# A nanobody against an HNH endonuclease: review of the interface

This site on an HNH endonuclease from Pseudomonadota mixes greasy side chains with charged ones. Its helix presents leucines beside an arginine and a glutamate, while its strands carry a methionine near an aspartate and a histidine. A binder has to cover the nonpolar surface without leaving the polar groups cut off from both water and a partner. All structures and binding outcomes described here come from computation rather than measurement.

Target sequence: MLRASHAKPWAECANDAERLDAFNGFLLVANLDALFDRFLISFDDTGHLMTSPRLSAGDLQGLGIQPGMRLRWLAREHLHYLQWHRERFLLAS

Starting nanobody (VHH): QVQLQESGGGLVQAGGSLRLTCALSERSDSIRYLGWFRQPPGKEREFVASLRVSDGITHYTDSVKGRFTISRDNAENTLYLQMNSLKTEDTAVYYCAALDFNRDTGYAYWKYWGQGTQVTVSS

The predicted pose of the binder on its target:
């Protein structure tokens, strides 16, 4: 099941155009979406999965998450919204 | 093994300035961010500023914006924190840190830390 996640919450978007921007959301599988929304995972500028040490190796294995996983598709327009998310992830790491 | 060593702390009057220096013992391709944190007396360690290694983009906590500047000298492998207009609330042990992201392990976190340097701002 594919599920879109907002990299920037709707309440924090500057205007309606940003809220409707398709690149504010990423297509994530349902199990990754929940982790992304809680800032337990994020992605670098090339789409590589970044994982918080708050997730144990057993947690990752149980969720089917492996090092080297990448976003299937990452357009240049995503980089702005992904940077906002990544900054929050890094502060919590 | 990356080792970090802070220097430049001390006692300064409110309104004054200090520059903190952090020497990194070596470079590592997996270090993606450099940063400064601080621990005020009786409080948890808190974020101050970060610098992204790839392009130098900086981020600051709100309470220091406009007063503190993070920078680096890539040739000397040294990170700086210029602290201006210091306030008594800035009194803390200041730590430099380096964020590691190794794609082989997948983990990204502030892995390397200095020992800390005391900054005391008197009124």
């Amino acid at each position: 099941m594919l599920r879109a996640s907002h990299a920037k919450p709707w309440a924090e978007c500057a205007n309606d155009a940003e809220r409707l921007d398709a690149f504010n959301g990423f297509l994530l599988v349902a199990n990754l979406d929940a982790l992304f929304d809680r800032f337990l995972i994020s992605f670098d500028d090339t789409g590589h999965l970044m994982t918080s040490p708050r997730l144990s190796a057993g947690d990752l294995q149980g969720l089917g998450i492996q090092p080297g996983m990448r976003l299937r598709w990452l357009a240049r327009e995503h980089l702005h919204y992904l940077q906002w998310h990544r900054e929050r992830f890094l502060l919590a790491s | 093994q990356v080792q970090l060593q802070e220097s430049g702390g001390g006692l300064v009057q409110a309104g004054g300035s200090l520059r903190l220096t952090c020497a990194l013992s070596e470079r590592s391709d997996s270090i993606r961010y450099l940063g400064w944190f601080r621990q005020p007396p009786g409080k948890e360690r808190e974020f101050v500023a970060s610098l992204r290694v790839s392009d130098g983009i900086t981020h600051y906590t709100d309470s220091v914006k406009g007063r503190f500047t993070i920078s680096r000298d890539n040739a000397e492998n040294t990170l700086y924190l210029q602290m201006n207009s210091l306030k008594t609330e800035d009194t803390a042990v200041y730590y430099c840190a380096a964020l590691d992201f190794n794609r082989d392990t997948g983990y990204a976190y502030w892995k390397y830390w200095g020992q800390g340097t005391q900054v005391t701002v008197s009124s």

Numbering runs sequentially along each chain and follows no antibody scheme. Each mutant is compared with its parent, the best design up to that point.

At the start, binder Tyr33 and Leu99 rest on target Leu90, and framework Phe47 rests on target Leu91. Binder Arg52 and Arg103 form salt bridges with target Asp45 and Asp44, respectively. In CDR3, Phe101 covers target Asp44, Leu49 and Met50, while Gly106 and Ala108 make main-chain hydrogen bonds with target Thr51.

## The surface around target Leu90

The L99K mutant's predicted grip on the target is far looser than the parent's. Leu99, in CDR3, lies against target Leu90, and with lysine there the binder has no reliable placement. A likely cause is the cost of bringing a charge into nonpolar surroundings. Leu99 stays.

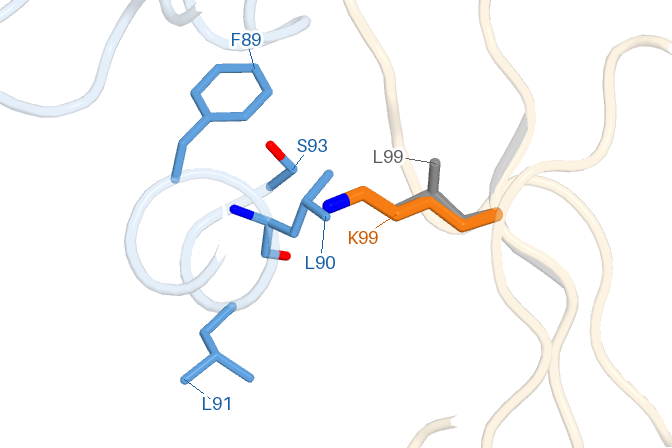
L99K near target Phe89, Leu90, Leu91 and Ser93, with the mutant laid onto the parent's pose, the old side chain gray, the new one orange and target residues blue. Each close-up shows one of several predicted models, with close polar atoms joined by dashes; the text follows the consensus of the predictions, so the two can differ.

Carrying Y33E, the binder is predicted to bind far worse than the parent. Tyr33 of CDR1 also leans on target Leu90, and the mutant cannot be positioned with confidence. Glutamate removes the broad ring and offers a carboxylate to a leucine, which is probably a poor exchange. Tyr33 is retained.

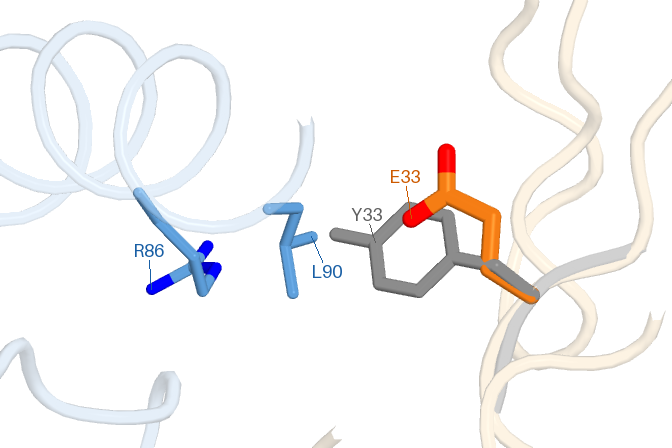
Y33E laid onto the parent's pose, with target Arg86 and Leu90.

## The strand face at target Asp44 and Met50

With R32Y in place, the target is engaged better in the model than it is by the parent. Arg32 in CDR1 only grazes target Asp44, whereas tyrosine settles against both Asp44 and Met50. Binder Arg103 stops resting on target His48. The arginine apparently gains little from the nearby acid, and a ring covers this surface more usefully. R32Y is carried forward.

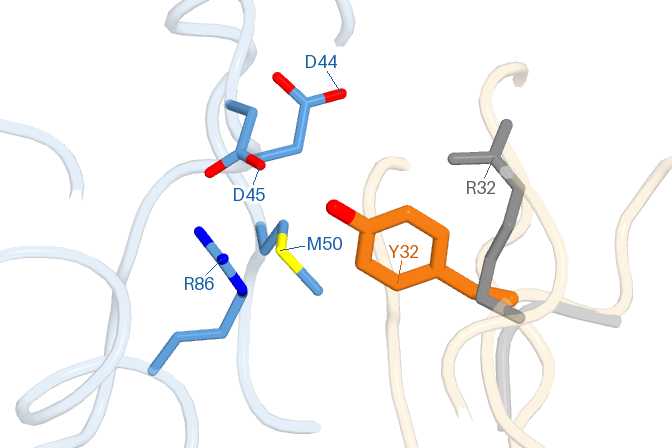
R32Y with target Asp44, Asp45, Met50 and Arg86.

The A108Y mutant shows improved predicted binding. Ala108 in CDR3 touches target Met50 and Phe89 and pairs its backbone with that of Thr51. Tyrosine keeps the Met50 and Thr51 contacts, leaves Phe89, lies against His48 and Asp44, and hydrogen-bonds to Asp44. Its main chain also pairs with target Leu49.

The whole binder shifts. Its Tyr33 reaches target Met50, and framework Phe37 meets target Pro53 and Ser93. In exchange, binder Arg52 loses its salt bridge, Leu99 leaves target Leu90, and Phe101 leaves target Asp44. The gain may reflect both the larger ring and the new seating. A108Y joins the parent.

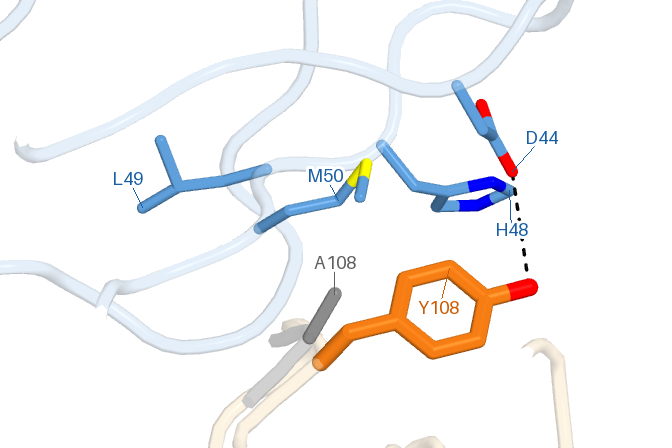
A108Y with target Asp44, His48, Leu49 and Met50, the old binder laid onto the new pose.

## The helix face and the CDR3 rim

The computed effect of Y33Q on binding, judged against the parent, is a large reduction. Binder Tyr33 now spans target Met50 and Leu90, and glutamine leaves the complex without a dependable pose. Since a neutral amide fares badly just as glutamate does, loss of the ring is a likelier explanation than charge alone. The tyrosine stays.

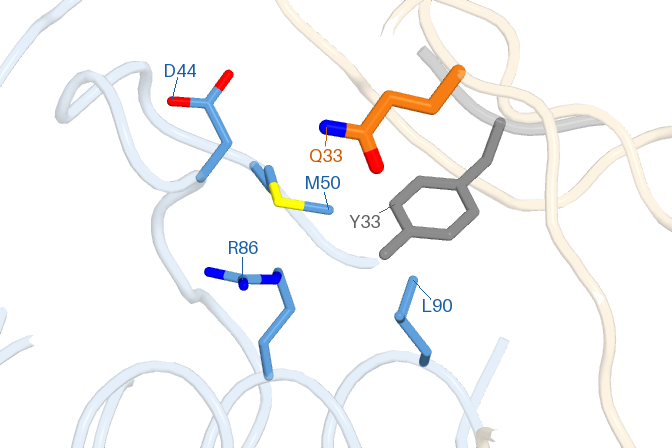
Y33Q with target Asp44, Met50, Arg86 and Leu90.

The S50P mutant's modelled hold on the target is looser than the parent's. Ser50 in CDR2 only brushes target Leu90. Proline makes fuller contact with that leucine, but binder His59 loses its own contact there. Proline also removes a backbone NH and restricts the chain, so it may disturb the local structure. The replacement is dropped.

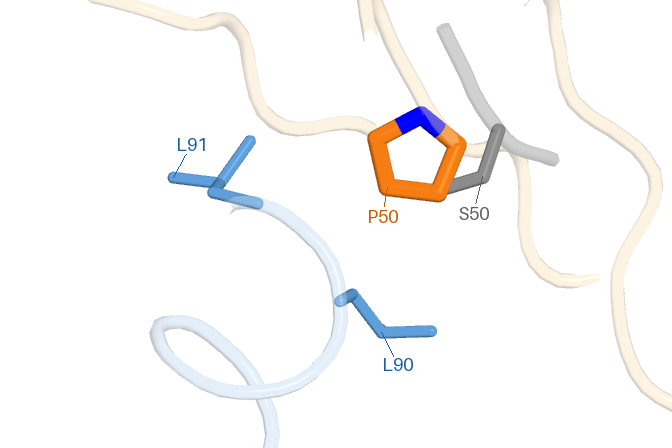
S50P with target Leu90 and Leu91.

Carrying S50L, the binder is expected to bind far worse than the parent. Leucine is a chemical match for target Leu90, yet the serine's light touch gives way to a complex with no trustworthy arrangement. There may be too little room for a branched side chain, and Ser50 remains.

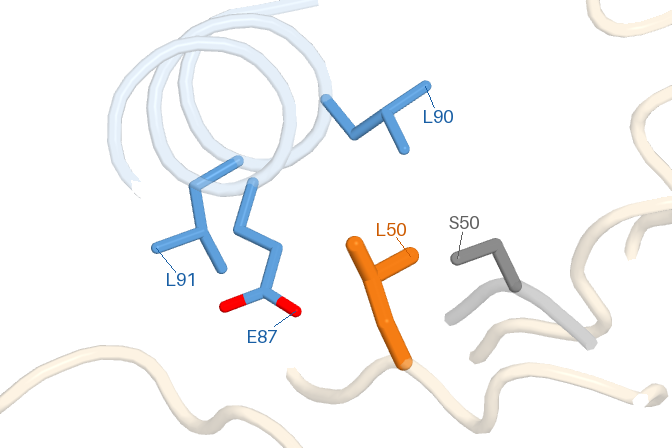
S50L with target Glu87, Leu90 and Leu91.

With D104E in place, predicted engagement of the target is far worse than the parent's. Asp104 in CDR3 skims target Pro67, and glutamate does no more than skim Pro67 and Gly68. Elsewhere, binder Tyr33 loses target Met50 and binder Phe37 loses target Pro53. The contacts at position 104 do not explain so large a drop. The parent keeps aspartate.

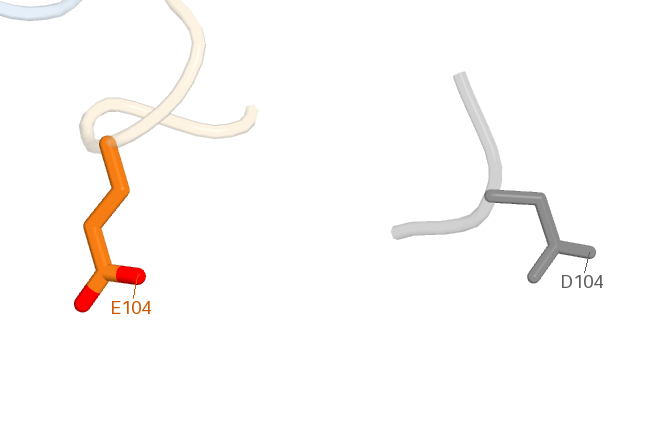
D104E with the old binder laid onto the new pose and no target residue close enough to be drawn.

The S50M mutant shows greatly reduced binding in the prediction. Where serine hardly reaches target Leu90, methionine presses on Glu87, Leu90 and Leu91, and the binder moves. Its Tyr107 gains contacts with target Leu55 and Ser56, but Tyr33 comes off target Met50, and Phe37 comes off target Pro53 and Ser93.

Taken with proline and leucine, this suggests that extra bulk at position 50 interferes with seating the rest of the binder, even when it adds local contact. Serine is kept.

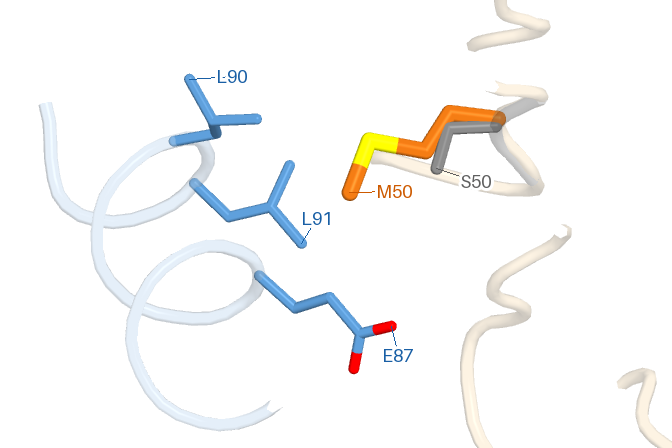
S50M with target Glu87, Leu90 and Leu91, the old binder laid onto the new pose.

The predicted effect of H59L on binding, relative to the parent, is an improvement. His59 in CDR2 sits against target Glu87 and Leu90, and leucine holds both while extending to Leu91. Binder Arg45 gains a backbone hydrogen bond to target Arg54, and binder Arg52 gains a hydrogen bond to target Gln83. A compact aliphatic group plausibly fits the paired leucines better than a polar ring does. H59L is carried forward.

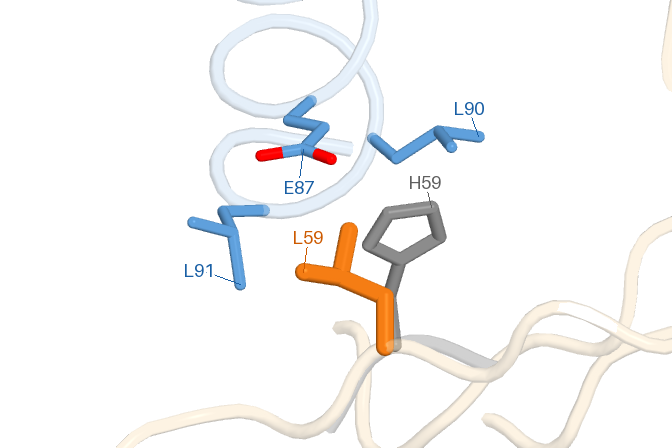
H59L with target Glu87, Leu90 and Leu91.

## The base and rim of CDR3

The L99F mutant's computed grip is about as tight as the parent's. In this parent, binder Leu99 makes only glancing contact with target Met50 and Thr51. Phenylalanine fits against target Met50 and Phe89, but binder Tyr33 loses Met50, and binder Tyr32 loses its hydrogen bond and packing with target Arg86. Gains and losses seem to cancel, and Leu99 stays.

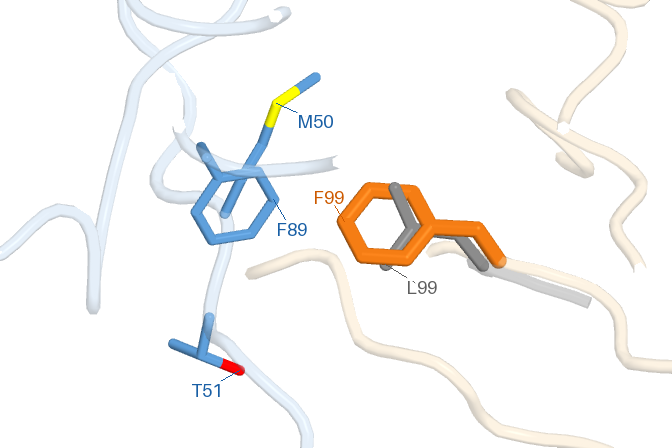
L99F with target Met50, Thr51 and Phe89.

Carrying D104E, this time alongside Leu59, the binder is predicted to bind much like the parent. Either acid merely grazes target Pro67, and the replacement is not adopted. Its earlier penalty may therefore depend on the surrounding design or its modelled pose, and is weak evidence of a specific need for aspartate.

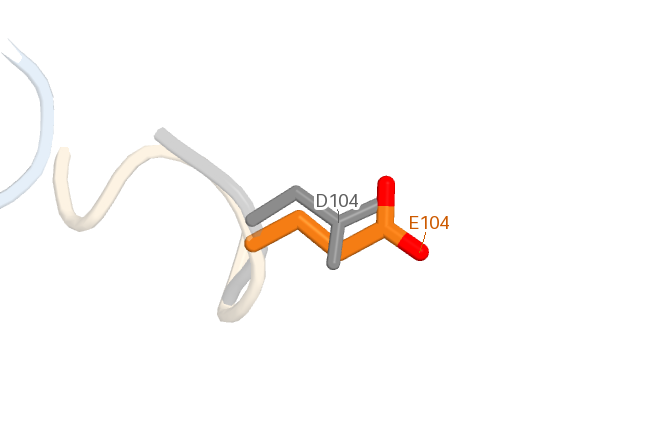
D104E, with no target residue near enough to be drawn.

## CDR2 against target Glu87, Leu90 and Leu91

With L59M in place, the target is engaged far worse than by the parent, according to the prediction. Binder Leu59 covers target Glu87, Leu90 and Leu91, whereas the methionine mutant finds no convincing position. Both residues are nonpolar, so leucine's shorter, branched shape may be what matters. The parent is unchanged.

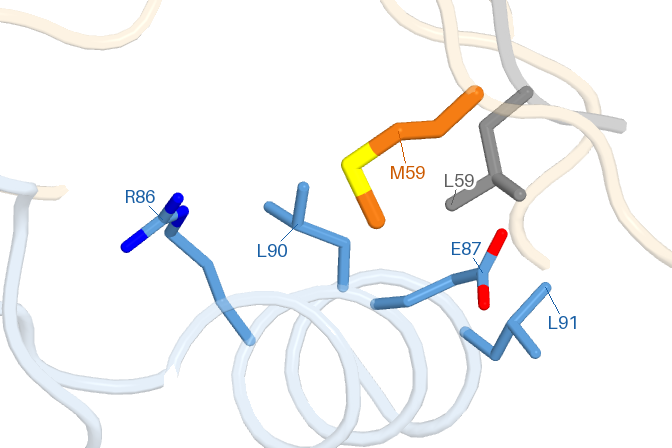
L59M with target Arg86, Glu87, Leu90 and Leu91.

The L59Y mutant shows sharply reduced predicted binding. Its placement is too uncertain to say what becomes of leucine's contacts with the helix. Tyrosine and methionine both reach farther than histidine or leucine, which suggests limited space here. Leu59 is retained.

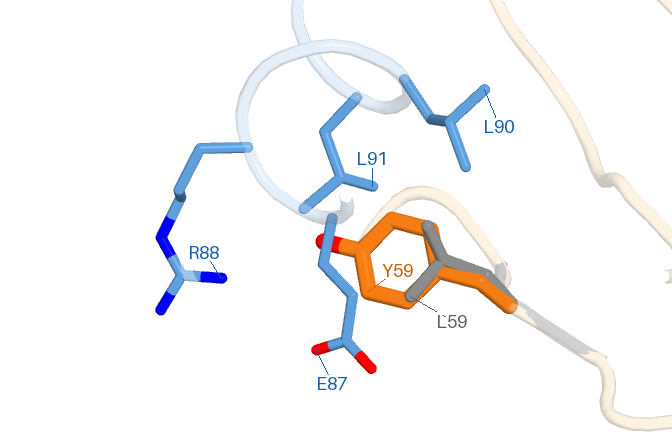
L59Y laid onto the parent's pose, with target Glu87, Arg88, Leu90 and Leu91.

## CDR3 along target His48 to Thr51

The modelled effect of Y109Q on binding, set against the parent, is neutral. Binder Tyr109 now scarcely meets target Thr51, and glutamate lightly touches Thr51 and Leu60. Binder Tyr33 and Phe37 lose target Met50 and Pro53, respectively, and Tyr108 loses its hydrogen bond to target Asp44, all without evident cost. The ring at 109 appears dispensable in this pose, though the parent keeps it.

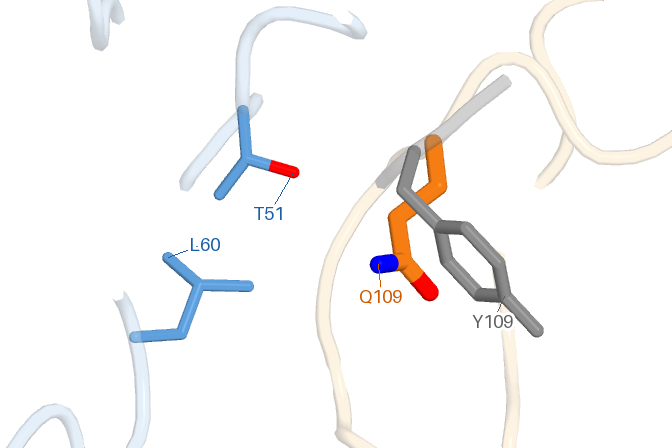
Y109Q with target Thr51 and Leu60.

The Y108W mutant's predicted grip is neither clearly tighter nor looser than before. Tryptophan reproduces tyrosine's packing on target Asp44, His48 and Met50, its hydrogen bond to Asp44, and its backbone pairing with Leu49 and Thr51. Binder Tyr32 no longer lies against target Arg86, nor Tyr33 against target Met50. Either aromatic hydrogen-bond donor seems to serve, and Tyr108 stays.

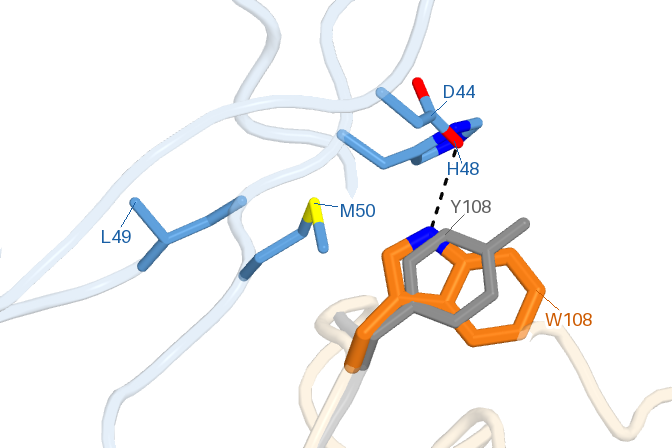
Y108W with target Asp44, His48, Leu49 and Met50.

Carrying F101G, the binder is computed to bind far worse than the parent. Binder Phe101 rests on target His48, while glycine makes no lasting contact. Binder Tyr32 loses its hold on target Arg86, which hydrogen-bonds to binder Tyr33 instead, and Phe37 parts from target Pro53. Removing the ring uncovers surface, and glycine may also make CDR3 too flexible. Phe101 is kept.

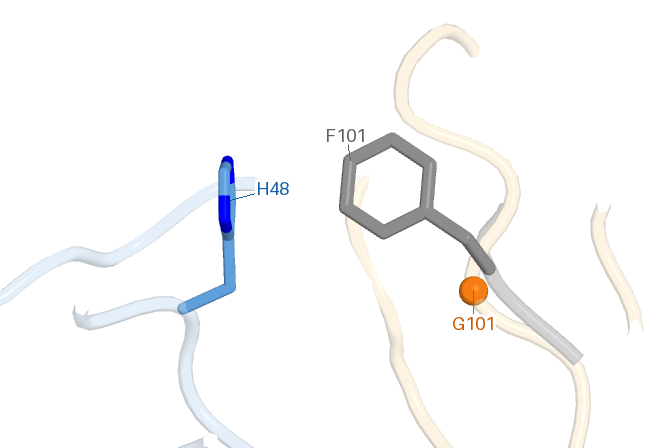
F101G with target His48.

## The interface as a whole

The best design carries R32Y, A108Y and H59L. It is predicted to bind far better than the starting nanobody, and its interface is modelled with confidence.

Final sequence: QVQLQESGGGLVQAGGSLRLTCALSERSDSIYYLGWFRQPPGKEREFVASLRVSDGITLYTDSVKGRFTISRDNAENTLYLQMNSLKTEDTAVYYCAALDFNRDTGYYYWKYWGQGTQVTVSS

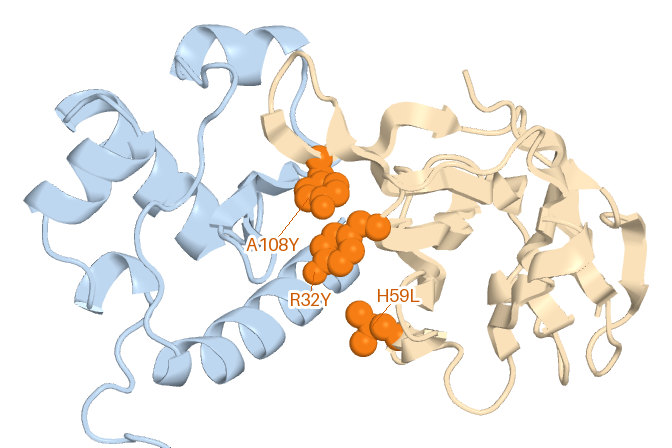
The whole final complex, with the target pale blue, the binder pale orange and the side chains changed by R32Y, H59L and A108Y as orange spheres.

On the target's strands, the predictions favor aromatic cover over Asp44, His48 and Met50. That means tyrosine at binder position 32, phenylalanine at 101, and tyrosine or tryptophan at 108, whose backbone pairs with target Leu49 and Thr51. On the helix, they favor Tyr33 against target Leu90, a compact leucine at 59 across target Glu87, Leu90 and Leu91, and a small serine at 50.

The binder's framework also takes part, with Phe37 on target Pro53 and Ser93, Phe47 on the helix leucines, and Glu44 in a salt bridge with target Arg54. In CDR3, Tyr107 lies on target Leu49, Thr51 and Ile65, and Trp110 on target Pro53. These binder positions are untested. Position 99 tolerates phenylalanine and 109 tolerates glutamine, neither with a predicted gain, while glutamate at 104 is neutral at best.

The predictions argue against lysine at 99, removing the rings at 33 or 101, proline or added bulk at 50, and longer side chains at 59. They favor added contact only where the side chain fits without unseating the binder from the strands and helix.